Computational notebook: a nanobody against the FKBP-type domain of trigger factor

The target was the FKBP-type PPIase domain of trigger factor from Bdellovibrio bacteriovorus; the sequence used may be only one domain of the protein. Trigger factor is a bacterial chaperone that helps newly made proteins fold. The binder was a nanobody of 119 residues, numbered sequentially along the chain.

Target sequence: GDIAVINFEGFMGGAPLENGSGTDHHLELGAKQFIEGFEDGIVGMKKGETKTLSLKFPDPYHSAELAGKPVEFKVTLNQIKAKVLP

Starting nanobody, the first current lead: QVKLQESGGGLVQPGGSLRLSCASSVPLSNLFEMGWYRQAPGKQRELVAGIDSLHITTYADSVKGRFTISRDDAKNTVFLQMNSLTTEDTAVYYCNALRKIDGRDYYYWGQGTQVTVSS

Predicted complex (target, then binder):
Amino acid sequence: GDIAVINFEGFMGGAPLENGSGTDHHLELGAKQFIEGFEDGIVGMKKGETKTLSLKFPDPYHSAELAGKPVEFKVTLNQIKAKVLP
Amino acid sequence: QVKLQESGGGLVQPGGSLRLSCASSVPLSNLFEMGWYRQAPGKQRELVAGIDSLHITTYADSVKGRFTISRDDAKNTVFLQMNSLTTEDTAVYYCNALRKIDGRDYYYWGQGTQVTVSS
Repeated sequence: GDIAVINFEGFMGGAPLENGSGTDHHLELGAKQFIEGFEDGIVGMKKGETKTLSLKFPDPYHSAELAGKPVEFKVTLNQIKAKVLP
Repeated sequence: QVKLQESGGGLVQPGGSLRLSCASSVPLSNLFEMGWYRQAPGKQRELVAGIDSLHITTYADSVKGRFTISRDDAKNTVFLQMNSLTTEDTAVYYCNALRKIDGRDYYYWGQGTQVTVSS
């Protein structure tokens, strides 16, 4: 339920993934709507910590070019917020 | 259950622009990916543009540089900005969403909105 505020950069074969980065991206922990392992990789990170996650895009995926291919995400945890319900 | 409602379709001249909207009944954070598909008469439904929860996008080759998918999580809405339209873009455009629950994929479709490019 908590919100992780993260920076991330995706890399394929050591090259930056075009349009595969984000700054201050808000991620709701527990939603389970992210690339497999992405959310789990963030659990237990400390504020200010940077971690590289070695994952795979799902197959199928909306991008056939990326589907099933390995990817590394360099993730920095900026902040954790409690979810505020309306 | 996820409900999707498209709007913004219509008749436009070649070279014109339209912006499609797809409103979701649930927060976009609850959806693994969303996209726009289109189907012209006698043709299979095809992906036009997609966007996932990390905002990673893809586009069909035929629309690259002309169409832009975007999302506004505060409004639970995904948009398709369509520029430089041609008659080849005439189709019913459908909003689609994927939700993953307990290892299963659940696909949701809107009713579609007609886009007609004609002089």

Structures and outcomes alike were computed, not measured: each change in binding reflects how a structure prediction model rated that variant's interface. Whether any of these designs binds in reality is unknown.

The site combined a greasy, aromatic surface (target F8, F34, F38, F57, F73) with a more polar edge (target Q33, Y61, H62, S63, E65). In the starting model, binder L54 in CDR2 sat among F8, F34, F38 and F73, and I56 lay against F57. Binder F32 in CDR1 covered Q33, F34, I35, P58 and Y61. Binder E33, D52 and T58 faced the Y61–H62–S63 stretch, while the backbone of K100 in CDR3 hydrogen-bonded to Q33.

Trial 1. The substitutions were N30I/E33Q, both in CDR1. With both in place, binding to the target was expected to stay about level with the current lead. Residue 30 only grazed target Q33, as asparagine or as isoleucine. At 33, glutamine kept the hydrogen bonds of glutamate to H62 and its backbone, so the negative charge was probably not essential there. The starting design remained the lead.

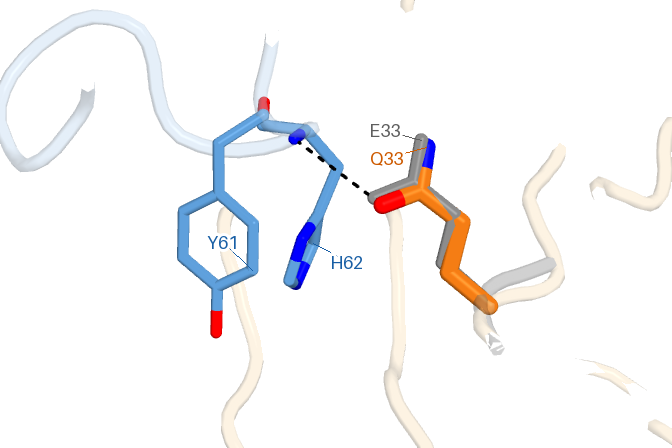
E33Q from the N30I/E33Q pair, with the old side chain gray, the new one orange and target Y61 and H62 blue. Here and below, any dashes link polar atoms that lie close in one sampled model; the discussion ignores those that don't recur across predictions.

Trial 2. The substitution was N30R. Its predicted effect on binding, relative to the current lead, was essentially nothing. The long, charged arginine came no closer to target Q33 than asparagine had, and this edge of CDR1 probably has little influence on the interface. The lead was unchanged.

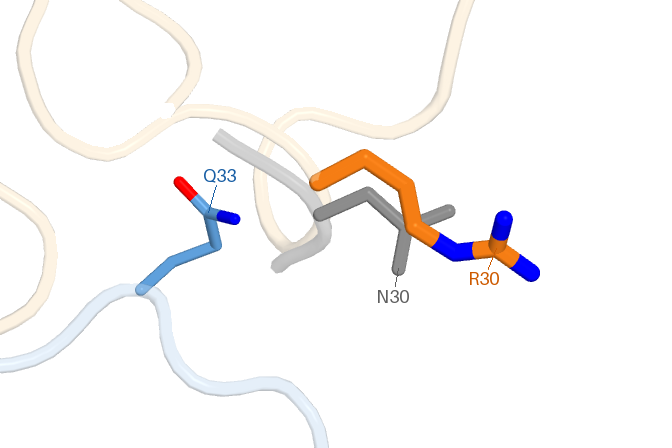
N30R beside target Q33.

Trial 3. The substitution was I51Q, at the start of CDR2. Annotation: probably a neutral change. I51 had made only slight contact with target H62, and Q51 made none that lasted. Around it, D52 and T58 gained hydrogen bonds to H62 while E33 lost one, an exchange that may have balanced out. I51 stayed in the lead.

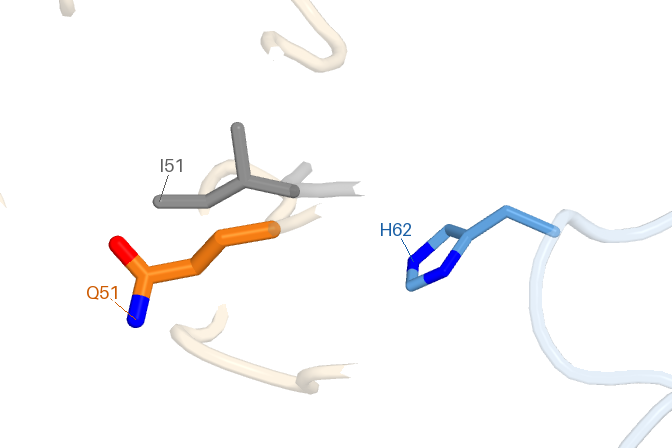
I51Q near target H62.

Trial 4. The substitutions were E33S/I51T. Once both were considered, binding was expected to increase relative to the current lead. S33 gave up the hydrogen bonds of E33 and merely brushed H62, as T51 did. Binder D52 and T58 each picked up a hydrogen bond to H62, perhaps because the smaller side chain at 33 left more room. The pair was tested together, so neither substitution could be credited alone. Both were carried forward.

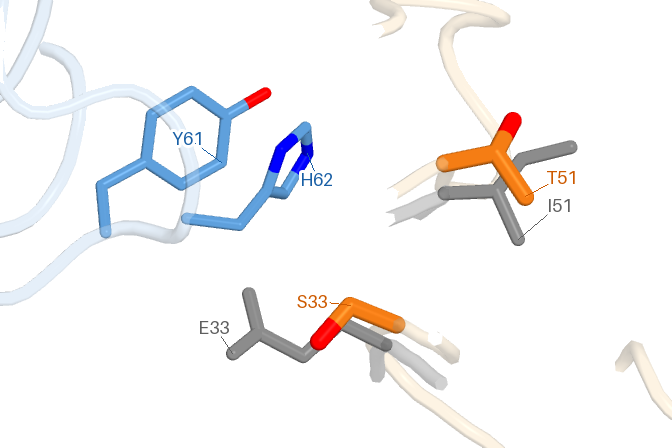
E33S/I51T, with target Y61 and H62.

Trial 5. The substitution was T51I, restoring isoleucine while keeping S33. Its predicted effect, relative to the current lead, was to reduce binding. Direct contact with H62 was equally slight before and after. Nearby, D52 lost its hydrogen bond to H62 and its packing on Y61, although S53 gained hydrogen bonds to H25 and Q33. The loss at D52 may have outweighed those gains. T51 was kept.

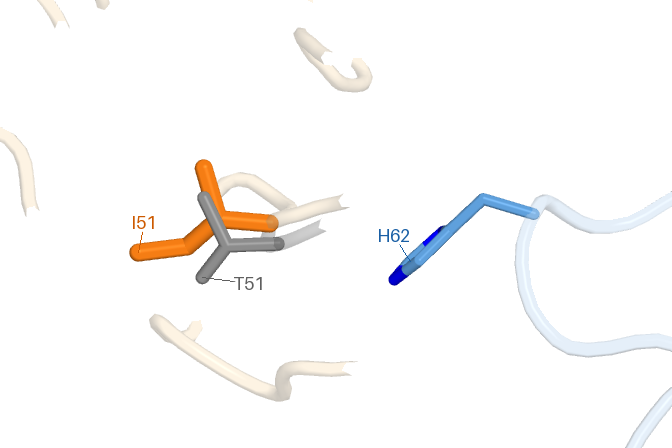
T51I near target H62.

Trial 6. The substitution was L31F, in CDR1. Annotation: probably a worse binder. Phenylalanine touched target Q33 as lightly as leucine had, so its extra bulk earned no new contact. D52 again lost its hydrogen bond to H62, while S53 again gained bonds to H25 and Q33. The contacts gave no clear reason for the decline, and L31 stayed.

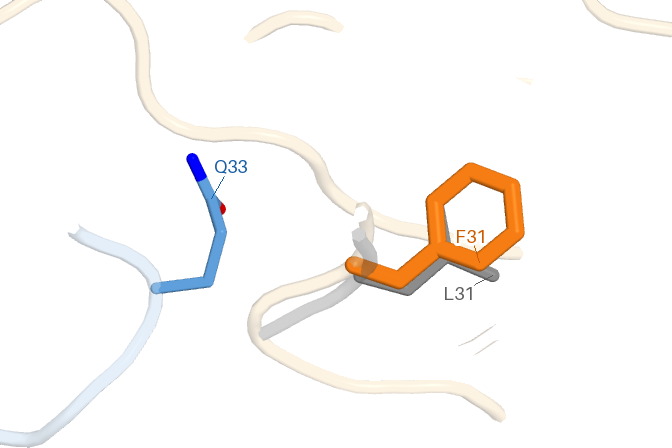
L31F near target Q33.

Trial 7. The substitutions were L31D/S53L, one in CDR1 and one in CDR2. With both present, binding was expected to decrease greatly relative to the current lead. D31 lost the light contact with Q33, and L53 still packed on F34. The larger change was at neighboring F32, which lost its backbone hydrogen bond to Q33 and its packing on F34 and I35. That loss probably mattered, but the pair could not show which substitution caused it. Neither was adopted.

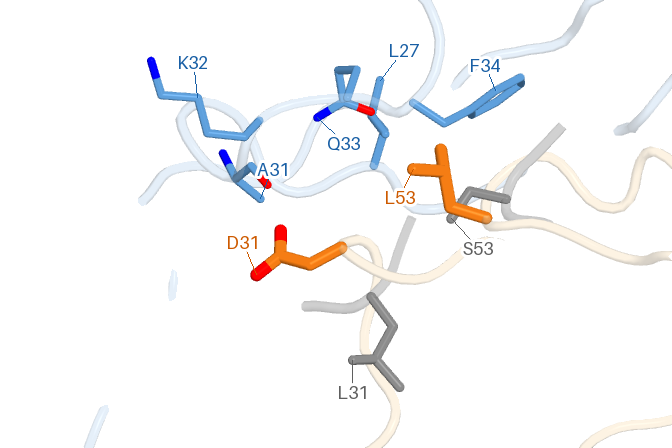
L31D/S53L, with target L27, A31, K32, Q33 and F34.

Trial 8. The substitution was T58G, at the end of CDR2. Its predicted effect, relative to the current lead, was to improve binding. T58 had hydrogen-bonded to H62 and packed on H62 and S63; glycine, with no side chain, barely met either. D52 also lost its hydrogen bond to H62. In return, framework L47 packed on H62, the backbone of I56 hydrogen-bonded to H62, and K64 formed a salt bridge with E65. Removing bulk at 58 may have allowed this closer fit. G58 joined S33 and T51 in the new lead.

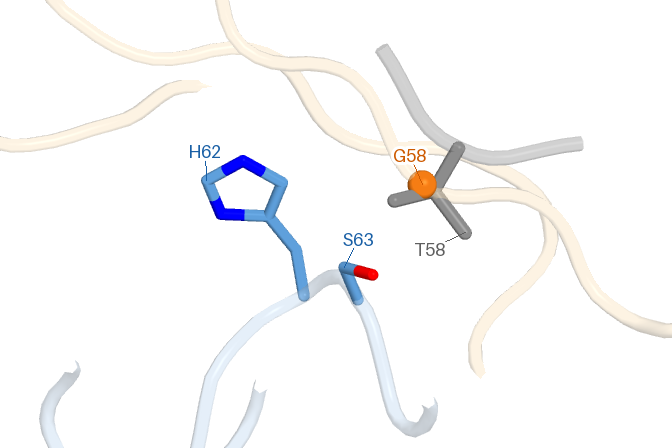
T58G, with target H62 and S63.

Trial 9. The substitution was G58Y. Annotation: probably a far worse binder. The large aromatic ring packed on H62 and S63, which glycine had hardly touched, yet the salt bridge between K64 and target E65 disappeared. Bulk at this position probably cost more than its added contact was worth. G58 was retained.

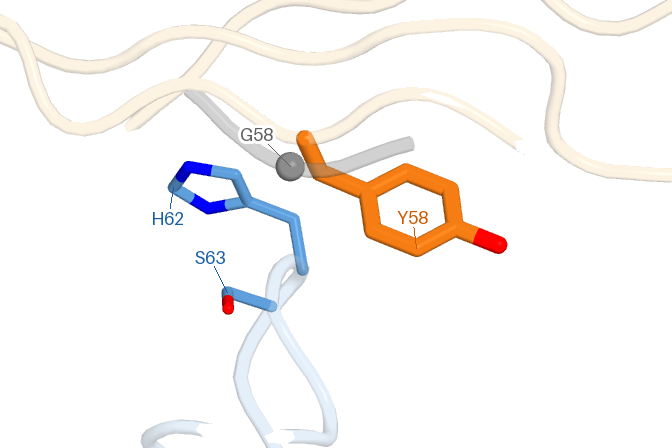
G58Y, with target H62 and S63.

Trial 10. The substitution was I56Q, in the middle of CDR2. With glutamine there, binding was expected to fall far below that of the current lead. I56 had packed on F57, Y61 and F73. Q56 held on to F57 and Y61, added L17, lost F73, and kept the backbone hydrogen bond to H62. Much of the contact survived, so the likelier problem was a polar side chain placed against a greasy surface. I56 remained.

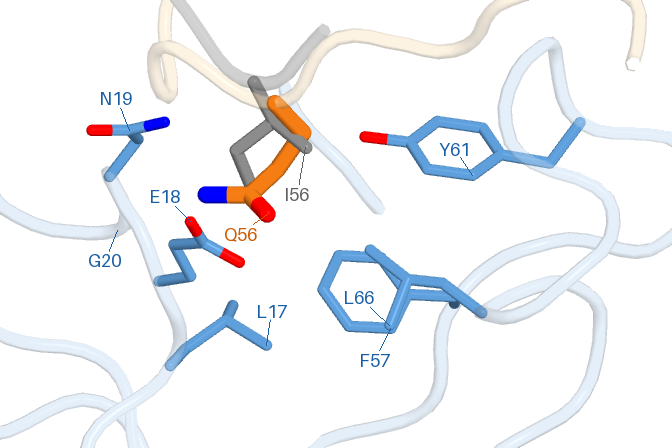
I56Q, with target L17, E18, N19, G20, F57, Y61 and L66.

Trial 11. The substitution was I56S, at the same position. Its predicted effect, relative to the current lead, was to reduce binding. Serine gained hydrogen bonds to Y61 and H62 and kept the backbone bond to H62, but it no longer packed on F57 or F73. The new polar contacts probably did not repay the lost hydrophobic ones. The lead still carried I56.

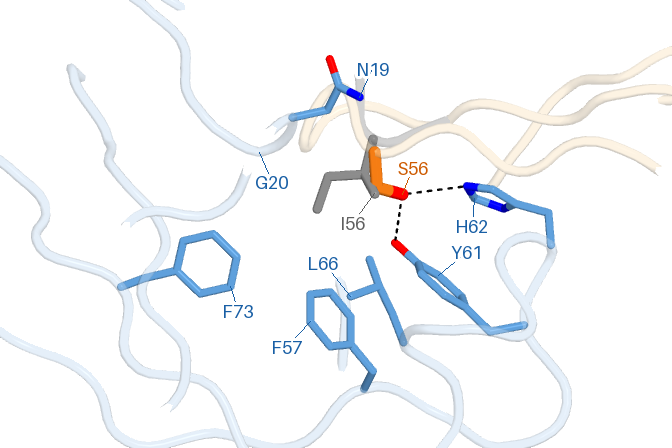
I56S, with target N19, G20, F57, Y61, H62, L66 and F73.

Trial 12. The substitution was L31G. Annotation: probably a far worse binder. Glycine lay lightly against K32, Q33 and F34, and S33 gained a hydrogen bond to H62. F32, however, lost its backbone hydrogen bond to Q33 and its packing on Q33 and F34. Glycine is flexible, which may have left this part of CDR1 less well held. L31 was kept.

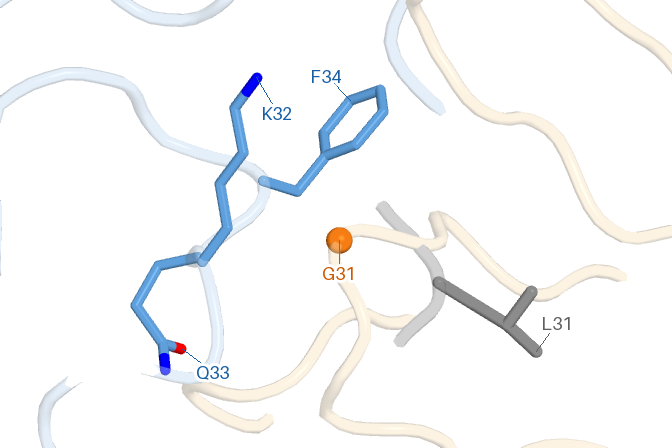
L31G, with the old binder laid onto the new pose and target K32, Q33 and F34 shown.

Trial 13. The substitution was T51I, tested again now that residue 58 was glycine. Once it was considered, binding was expected to increase relative to the current lead. Isoleucine still made only slight contact with H62, and the one listed change was a loss, L54 no longer packing on I35. The contacts did not explain the gain. The same substitution had looked worse beside T58, so its value appeared to depend on its surroundings. I51 was carried forward with S33 and G58.

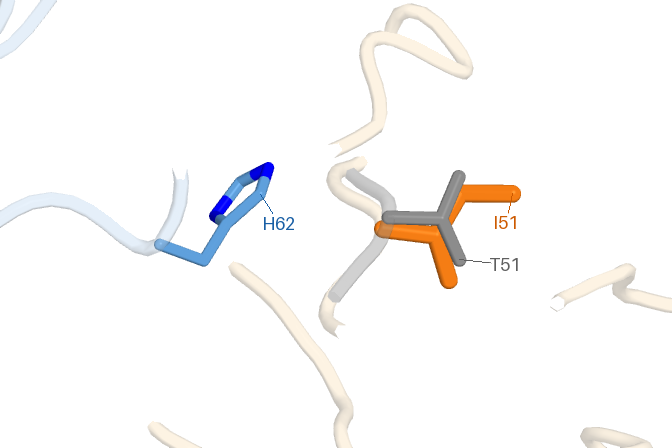
T51I in the G58 background, near target H62.

Trial 14. The substitution was L31H. Its predicted effect, relative to the current lead, was to reduce binding by a large margin. H31 hydrogen-bonded to target E28 and packed on A31, and N30 also gained contacts with L27 and E28. As with glycine, F32 lost its backbone bond to Q33 and its packing on Q33 and F34. The new polar contacts probably did not make up for that. The lead stood.

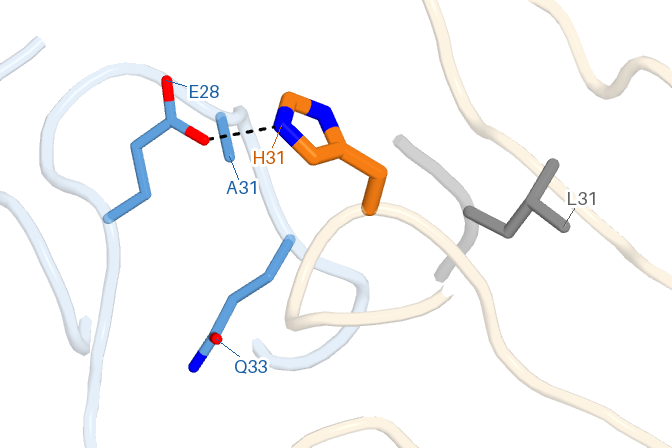
L31H, with target E28, A31 and Q33.

Trial 15. The substitution was L54S, in CDR2. Annotation: probably a far worse binder. L54 had packed on F8, F34 and F38; serine reached only F73. S53 also lost its hydrogen bonds to H25 and the backbone of Q33. A small polar side chain was probably a poor replacement for leucine among so many phenylalanines. L54 stayed in place.

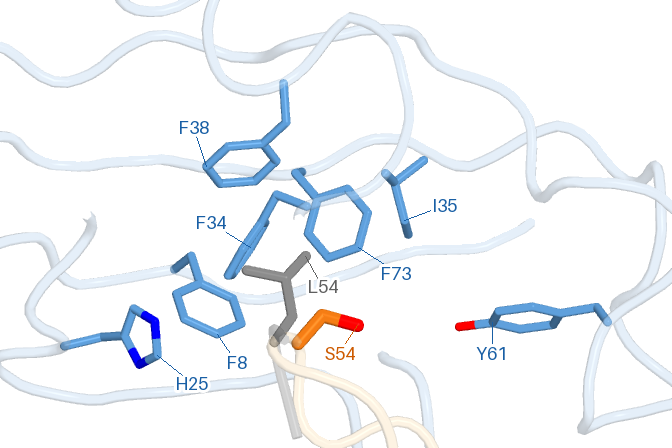
L54S, with target F8, H25, F34, I35, F38, Y61 and F73.

Trial 16. The substitution was D52S. With serine at 52, binding was expected to decrease greatly relative to the current lead. D52 had hydrogen-bonded to Y61 and packed on H62, whereas S52 barely met either residue. I56 also stopped packing on Y61. Serine is shorter and uncharged, and probably could not replace the aspartate's polar contact. D52 was retained.

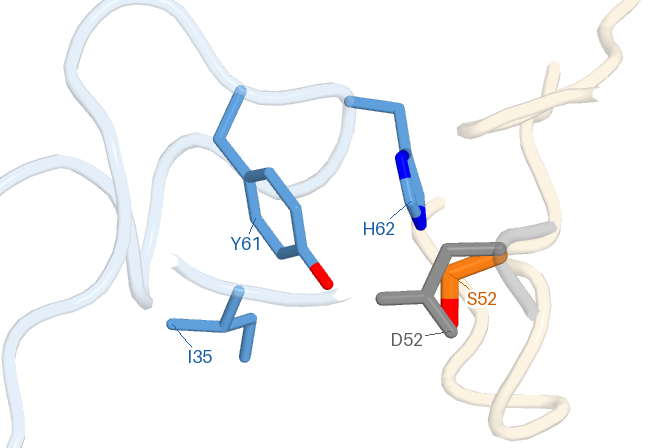
D52S, with target I35, Y61 and H62.

Trial 17. The substitution was L31T. Its predicted effect on binding, relative to the current lead, was essentially nothing. Threonine grazed Q33 just as leucine had, and no other contact changed. Unlike the glycine and histidine variants, this one left F32 in place, which may be why it was tolerated. L31 remained in the lead.

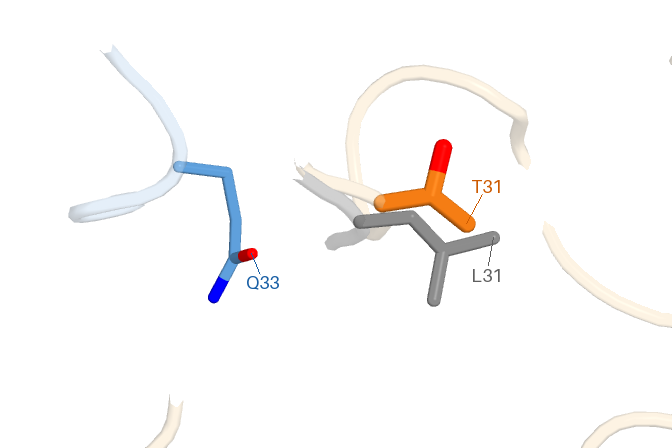
L31T near target Q33.

Trial 18. The substitution was G58N. Annotation: probably a far worse binder. Asparagine packed on H62 and S63 and hydrogen-bonded to S63 and the backbone of H62. Even so, K64 lost its salt bridge with E65, and I56 lost its packing on Y61. As with tyrosine, a side chain at 58 probably disturbed more than it added. G58 was kept.

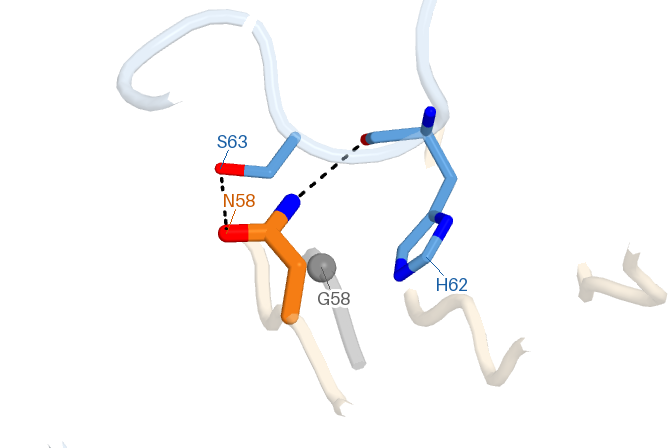
G58N, with target H62 and S63.

The best design overall was the lead from trial 13, predicted to bind far better than the start. It differed from the start by E33S and T58G, with I51 back in place.

Final nanobody: QVKLQESGGGLVQPGGSLRLSCASSVPLSNLFSMGWYRQAPGKQRELVAGIDSLHITGYADSVKGRFTISRDDAKNTVFLQMNSLTTEDTAVYYCNALRKIDGRDYYYWGQGTQVTVSS

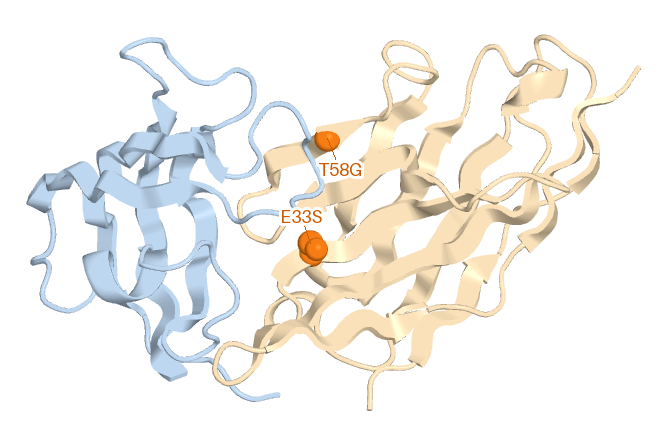
The whole final complex, with the target pale blue, the binder pale orange and the side chains that differ from the start, E33S and T58G, as orange spheres.

What this target wants from a binder

The predictions favor hydrophobic side chains at the center of CDR2: leucine at 54 against F8, F34 and F38, and isoleucine at 56 against F57, Y61 and F73. Polar replacements there were predicted to weaken binding, even when they formed new hydrogen bonds.

Next to them, aspartate at 52 is favored for its hydrogen bond to Y61. Position 58 is best left as glycine: threonine, tyrosine and asparagine all touched the target more and scored worse, and only with glycine did K64 pair with E65.

In CDR1, F32 should stay settled over Q33, F34, P58 and Y61. Residue 31 hardly touches the target, yet glycine and histidine there coincided with the loss of F32 contacts; threonine was tolerated, and phenylalanine was worse for no clear reason. Position 30 appears permissive. Serine at 33 belongs to the best design but was never tested alone, and the best residue at 51 depended on its neighbors.

The broad advice is to fill the aromatic surface with greasy side chains, keep the aspartate facing Y61, and avoid bulk near H62 and S63. A new contact is not a gain if it displaces better ones.